User: My target is a bacterial NIPSNAP domain-containing protein, or one domain of it, and my binder is an antibody Fv.

Target: MVYLQASIKLRPGTLPQFVSLLNQLTPLVGKHGWKLLGSYASAIGRLNTVVDLWELPDPNALQAALSDPEMQKFAPQINEVIEDETLALLMKLPIG

Starting design: VH: QVQLQESGPGLVKPSETLSLTCTVSGFSLSDYALHWVRQAPGKGLEWLGVILSDGSSNYNTPFTSRLTISVDTSKNQFSLKLSSVTAADTAVYYCARLPSGYNEHWGQGTLVTVSS VL: EIVLTQSPDFQSVTPKEKVTITCRASQSYGFLFHWYQQKPDQSPKLLIKHIFRLQSGIPSRFSGSGSGTDFTLTINSLEAEDAATYYCQQEYRDRITFGQGTKLEIK

Predicted complex (target, then binder):
């Protein structure tokens, strides 16, 4: 299991559209084994920022979802809502 | 405002060590992975290596015996040393903060010529 | 080692035409895939990251797509300013591979 953090900068005023978009994308990436652990909008700090955390079966699931033609059809909707994103693969720390 | 700037000698003699420094501003070196990329005249981009925020480094395979990348956080600098240079090492050298989870930024590049 | 092979190496194109540049990866498990533009005597400039995500300030005539080991950069209506060399780039565990480049010139 690996984890994906998506750090997302939204275009101003698009949080409701982002929530709708995320609801549509979740089942699509789900067929590649992604499981949404949480989606968190900034309450304090940088405005128009969302952090999504996903659980992936392995690192290859990231590229598999991004290269899915159905995912790429969402590009116009993504561009209207999301200004930029940064993706990071994470490992769970062995906290004892 | 994020900036990266390469500096060092423009001319290096064969068999000597090429030494370059990248001076950064607008971000903390300890928070980012930092890369060296070069481009021989008329050729494509060639990745040399990376230094990670914990001070560890990874080098492109052809360079593992000759390349050292290091960081000095007190000076906001990271550096490249390439030993035993030949004419094949003539290139424009770029330092960069690449998009591997971060916003991409490149230095302007500096030409290093290896010649007698 | 992951090798990226671009096609074509060079293309002379007429303004307003659609241009397609391809990049083939030697293995299918690259994490992240990007496209760069480089004009003479300039640093590379990121056009598209994550296969299809157009960067801020890049004209909408640019697009990216890909599946498996085959990725494409498309310029739908070429402008004179698009004459440049284009590179694909793949990242895996902080390691980077660049394609050999595709030079576009205007007829």
């Amino acid at each position: 299991m690996v984890y994906l953090q998506a750090s997302i900068k939204l275009r101003p005023g698009t949080l409701p559209q982002f929530v709708s978009l995320l609801n549509q994308l979740t089942p699509l990436v789900g067929k590649h084994g992604w499981k949404l652990l949480g989606s968190y909008a900034s309450a304090i700090g940088r405005l128009n920022t969302v952090v999504d955390l996903w659980e992936l079966p392995d690192p290859n699931a990231l590229q598999a979802a991004l290269s899915d033609p159905e995912m790429q059809k969402f590009a116009p909707q993504i561009n209207e809502v999301i200004e930029d994103e940064t993706l990071a693969l994470l490992m769970k720390l062995p906290i004892g | 405002q994020v900036q990266l700037q390469e500096s060092g000698p423009g001319l290096v003699k064969p068999s000597e060590t090429l030494s370059l420094t990248c001076t950064v501003s607008g971000f903390s070196l300890s928070d980012y992975a930092l890369h060296w990329v070069r481009q021989a005249p008329g050729k494509g981009l060639e990745w040399l290596g990376v230094i990670l925020s914990d001070g560890s480094s990874n080098y492109n395979t052809p360079f593992t015996s000759r390349l050292t990348i290091s960081v000095d956080t007190s000076k906001n600098q990271f550096s490249l040393k390439l030993s035993s240079v030949t004419a094949a090492d003539t290139a424009v050298y770029y330092c960069a903060r690449l998009p591997s989870g971060y916003n991409e930024h490149w230095g302007q590049g500096t030409l290093v010529t290896v010649s007698s | 080692e992951i090798v990226l092979t671009q096609s074509p190496d060079f293309q002379s194109v007429t303004p307003k035409e659609k241009v397609t540049i391809t990049c083939r990866a030697s293995q299918s498990y690259g994490f992240l895939f990007h496209w760069y533009q480089q004009k003479p005597d300039q640093s590379p400039k990121l056009l598209i990251k994550h296969i299809f995500r157009l960067q801020s300030g890049i004209p909408s005539r640019f697009s990216g797509s890909g599946s498996g080991t085959d990725f494409t950069l498309t310029i739908n209506s070429l402008e004179a300013e698009d004459a440049a060399t284009y590179y694909c780039q793949q990242e895996y565990r902080d390691r980077i591979t660049f394609g050999q480049g595709t030079k576009l010139e205007i007829k």

Where is the site?

Advisor: It spans a helical stretch of the target, roughly N60 to N79, and a strand from E83 to L87. All structures and outcomes here are computed, not measured. Numbering is sequential along each chain. Binder residues are marked heavy or light, and the rest are the target's. Each trial edits the best design so far, the parent.

User: The first trial is heavy Y102P + light F31S. The tyrosine grazes T86, and the phenylalanine rests on P59 and L89. Would you expect this to help the binder engage?

Advisor: Yes, it should help, and this becomes the parent. The proline skims D84 and T86, the serine hydrogen-bonds to Q63, and light L32 now meets L62. A small polar side chain may suit Q63, though neither edit is tested alone.

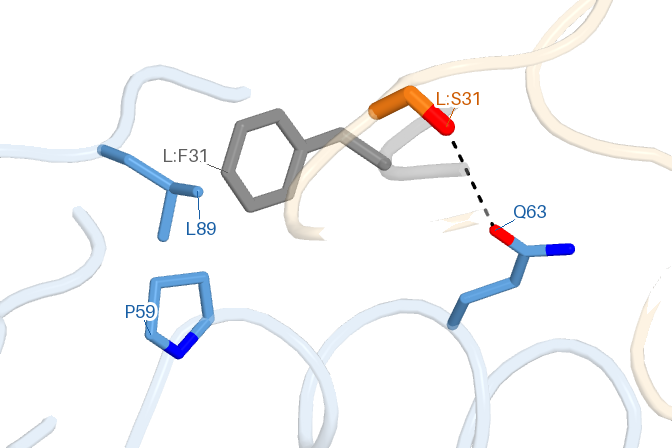
Light F31S, old side chain gray and new orange, with target P59, Q63 and L89 in blue. These views use one predicted model apiece and draw its polar contacts as dashes; the text counts only contacts that most of the models share.

User: Next is light G30L + L32F + K49N. The glycine brushes P59, N60 and L89, and the leucine contacts L62 and L87. The lysine forms a salt bridge with D84 and hydrogen-bonds to the E85 backbone. Tell me plainly whether this helps or harms.

Advisor: It harms predicted binding greatly, leaving no reliable pose. Asparagine cannot keep the salt bridge, and the two larger side chains may crowd the interface.

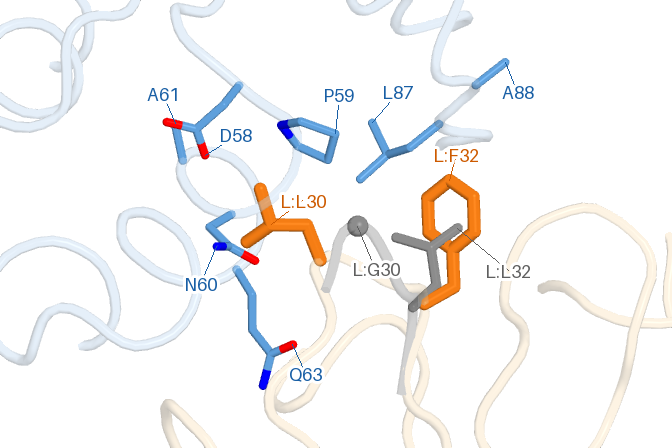
Light G30L + L32F, laid onto the parent's pose, near target P59, N60 and L87.

User: Light S28 lightly touches N60 and Q63, light K49 pairs with D84, and light H50 hydrogen-bonds to E85 and leans on L87. State how light S28T + K49H + H50T alters the interaction.

Advisor: The predicted interaction is sharply diminished, and the binder's placement becomes uncertain. Histidine is shorter than lysine and mostly neutral, while threonine may not reach E85, so the hold on the strand probably suffers.

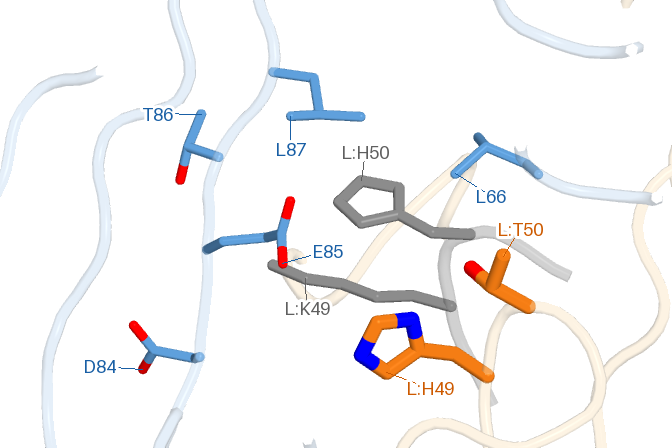
Light K49H + H50T with target D84, E85 and L87.

User: Light R53 lies against I78, forms a salt bridge with E85, and hydrogen-bonds to N79 and the I82 backbone. Does light K49R + R53K, which also replaces D84's partner, weaken or strengthen binding?

Advisor: It weakens predicted binding severely, with no dependable pose. Both positive charges survive, which suggests that reach and hydrogen-bond geometry matter at one or both positions.

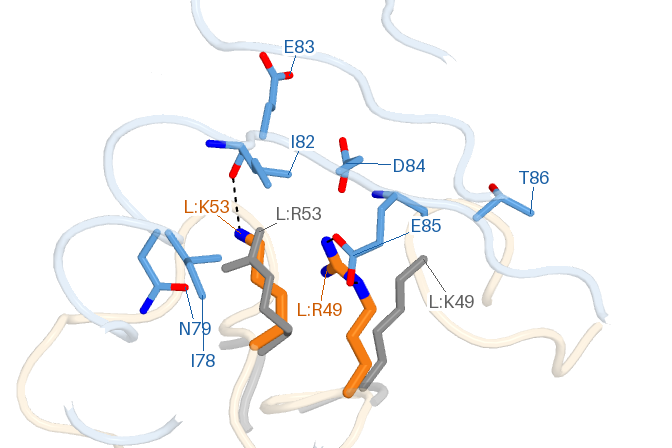
Light K49R + R53K with target N79, I82, D84 and E85.

User: Light K49D + F52V replaces that same lysine and a ring nestled among L66, M71, Q72, A75 and I78. Would you expect it to help?

Advisor: No, it should badly hinder engagement, and no clear pose emerges. Aspartate probably repels D84 and E85, and valine would cover much less of the helical patch.

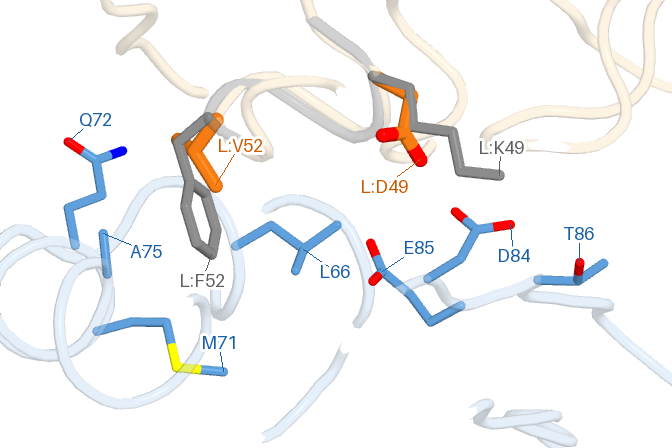
Light K49D + F52V, laid onto the parent's pose, with target L66, M71, D84 and E85.

User: Light G30P + I51P + R53Y changes the glycine near P59, the isoleucine against target L66 and S67, and the arginine paired with E85. Does it help or harm?

Advisor: It is predicted to do great harm, and the new contacts cannot be trusted. Tyrosine lacks arginine's charge, and the prolines may distort their loops.

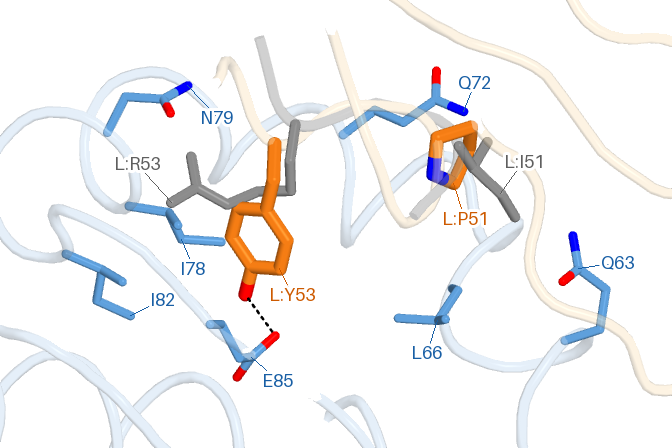
Light I51P + R53Y with target L66, I78 and E85.

User: In light Y29T + G30L + R53Y, the first two old residues skim P59 and N60, while the arginine holds N79, I82 and E85. How does the interaction change?

Advisor: The modelled interaction is greatly diminished, again without a settled pose. Losing the arginine is a suspect shared with the previous trial, though the other edits may contribute.

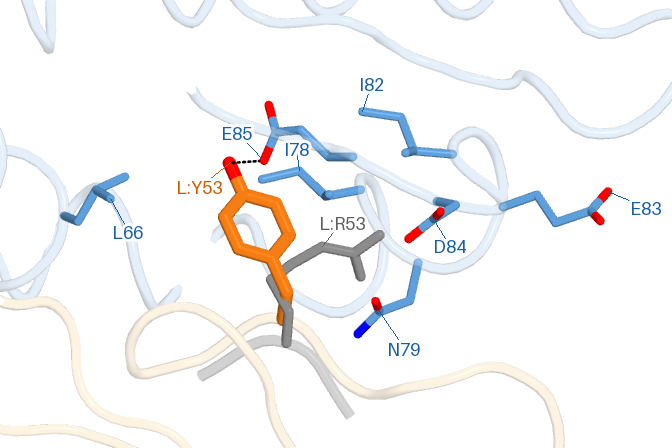
Light R53Y with target I78, N79, I82 and E85.

User: Heavy N58 has no lasting target contact, and heavy S100 and heavy G101 just reach T86. Does heavy N58L + S100N + G101Q weaken or strengthen binding?

Advisor: It strengthens predicted binding, and all three edits carry forward. Heavy N100 sits against T86 and hydrogen-bonds to the L87 backbone, heavy Q101 grazes D84 and T86, and heavy L58 stays out of contact. The longer amide side chains plausibly reach the strand more easily.

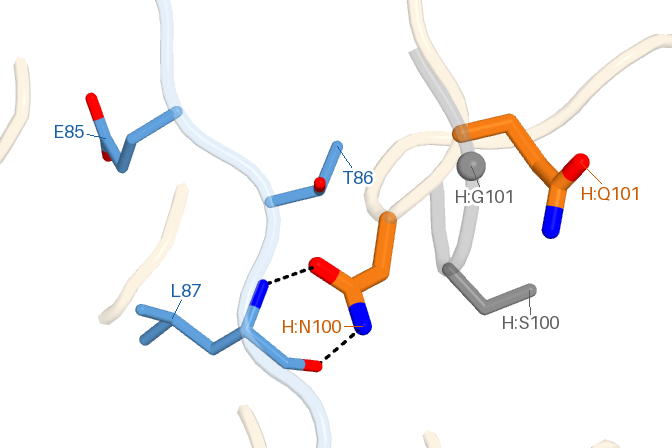
Heavy S100N + G101Q with target E85, T86 and L87.

User: Heavy N103 brushes D84, and light R93 has no regular target partner. Would you expect heavy N103G + light R93E to help?

Advisor: No, predicted engagement seems about the same, so the parent stays. Neither new residue holds the target. Heavy N100 loses its bond to L87, apparently at little cost.

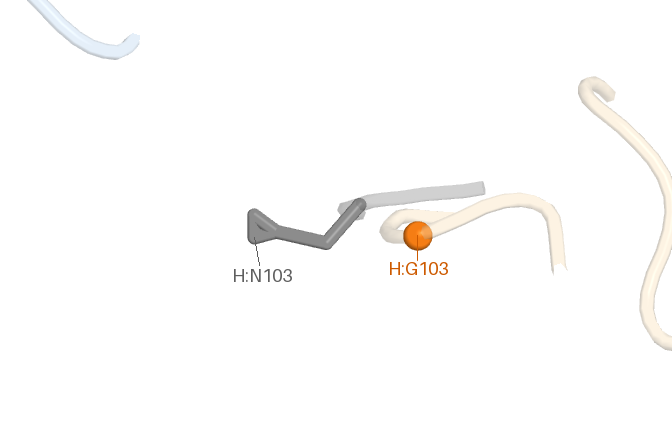
Heavy N103G, with no target residue near enough to draw.

User: In heavy S30T + light I51V + light D94N, only the isoleucine has a steady contact, with L66. Plainly, does this help or harm?

Advisor: Neither, really, in the predictions, and the parent is kept. Valine still meets L66, so a smaller branched side chain seems sufficient. Heavy N100 gains contact with L87, while light Y29 leaves N60.

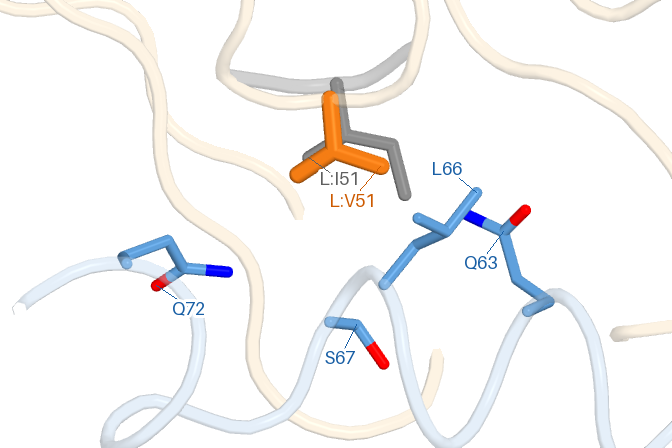
Light I51V with target L66 and S67.

User: Light S31 now only grazes Q63, and light L32 rests on L87. State how light S31G + L32D alters the interaction.

Advisor: The computed interaction is diminished. The glycine skims L62 and Q63, and the aspartate merely brushes L66. Light Y29 loses its packing, light G30 gains a backbone hydrogen bond to N60, and light H50 switches its bond to the E85 backbone. Trading a hydrophobic contact for a charge is the likely cost.

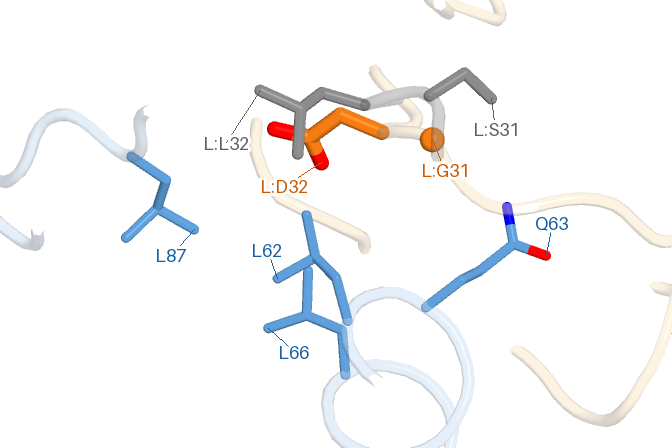
Light S31G + L32D with target L62, Q63, L66 and L87.

User: Heavy N100 bonds to the L87 backbone, light K49 pairs with D84, and light F52 covers the patch around M71. Does heavy N100E + light K49N + light F52I weaken or strengthen binding?

Advisor: It weakens predicted binding drastically, leaving no credible pose. The binder becomes more negative beside an acidic strand and gives up a broad ring, and either could be responsible.

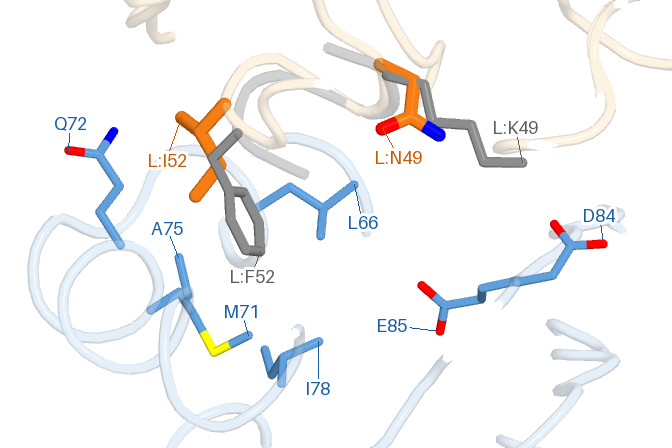
Light K49N + F52I with target L66, M71, D84 and E85.

User: Light G30L + I51L + R53S replaces the glycine near P59, the isoleucine on L66, and the arginine holding I78, I82 and E85. Should it help engagement?

Advisor: No, it is expected to hinder it greatly. Light L30 meets P59, light L51 moves to target S67, and the heavy chain gains contacts with D84 and L87. The serine scarcely reaches N79 and E85, so losing the arginine's bonds probably outweighs those gains.

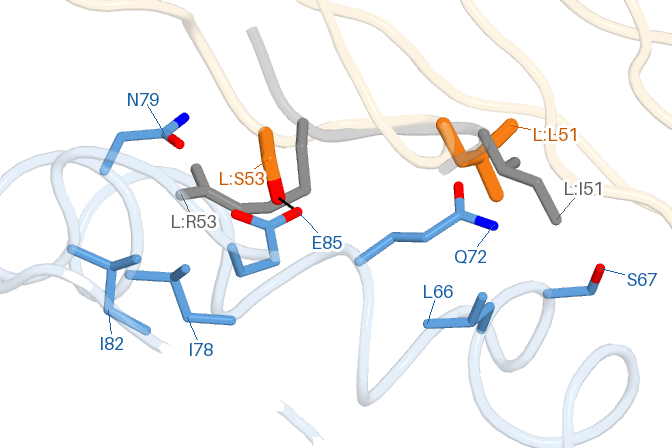
Light I51L + R53S with target S67, N79 and E85.

User: Heavy P102 now rests on T86, light L32 contacts L87, and light L54 grazes N79. Tell me whether heavy P102Y + light L32S + light L54Q helps or harms.

Advisor: It harms predicted binding, and the pose shifts. The glutamine contacts N79 and bonds to it through its own backbone, but the tyrosine has no steady contact and the serine only brushes Q63. Heavy N100 and light Y29 also lose contacts. As with light L32D, lost packing against L87 may contribute.

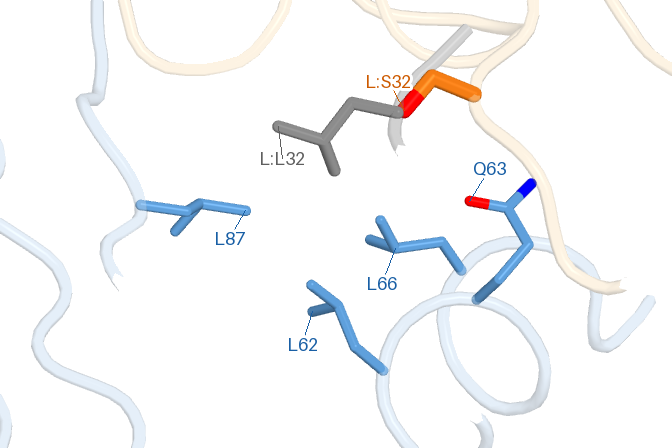
Light L32S with target Q63 and L87.

User: Heavy L98 and heavy E104 have no lasting target contacts, while light Y29 lies against P59 and N60. How does heavy L98K + heavy E104Y + light Y29E alter the interaction?

Advisor: The predicted interaction is enhanced, and these edits are kept. Both heavy positions remain out of contact, and the glutamate skims N60 and Q63. The light S28 backbone bonds to Q63, light L54 meets N79, and light H50 trades E85 for L66, while heavy N100 loses its bond to L87. These mixed changes do not clearly explain the gain.

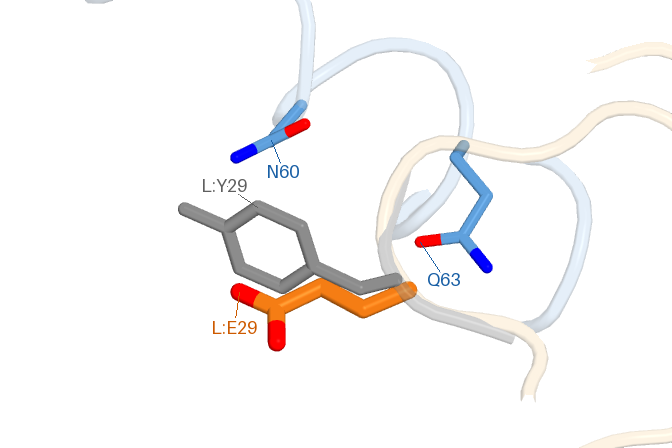
Light Y29E with target N60 and Q63, the old binder laid onto the new pose.

User: Which design is best overall?

Advisor: The one carrying heavy N58L + L98K + S100N + G101Q + Y102P + E104Y and light Y29E + F31S. It is predicted to bind far better than the start, with a confidently modelled interface.

Final design: VH: QVQLQESGPGLVKPSETLSLTCTVSGFSLSDYALHWVRQAPGKGLEWLGVILSDGSSLYNTPFTSRLTISVDTSKNQFSLKLSSVTAADTAVYYCARKPNQPNYHWGQGTLVTVSS VL: EIVLTQSPDFQSVTPKEKVTITCRASQSEGSLFHWYQQKPDQSPKLLIKHIFRLQSGIPSRFSGSGSGTDFTLTINSLEAEDAATYYCQQEYRDRITFGQGTKLEIK

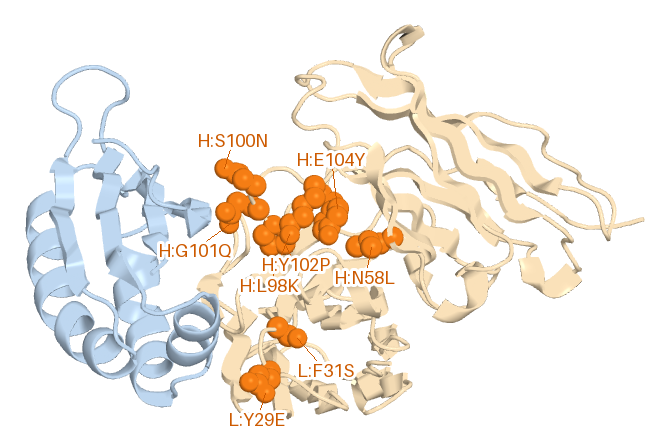
The final complex, target pale blue and binder pale orange, with side chains that differ from the start as orange spheres.

User: What does this target want from a binder?

Advisor: The predictions favor positive side chains facing the acidic strand, specifically light K49 at D84 and light R53 at E85. On the helical patch, they favor the aromatic light F52, with isoleucine or valine at light 51. Near T86 and L87, they favor light H50, the hydrophobic light L32, and amides at heavy 100 and 101 followed by proline. In the final design, heavy Q101 supplies the bond to the L87 backbone.

Because the edits come in groups, these individual roles are inferences. Still, the predictions argue against replacing light K49 or light R53, even with the same charge, shrinking light F52, or making light L32 polar.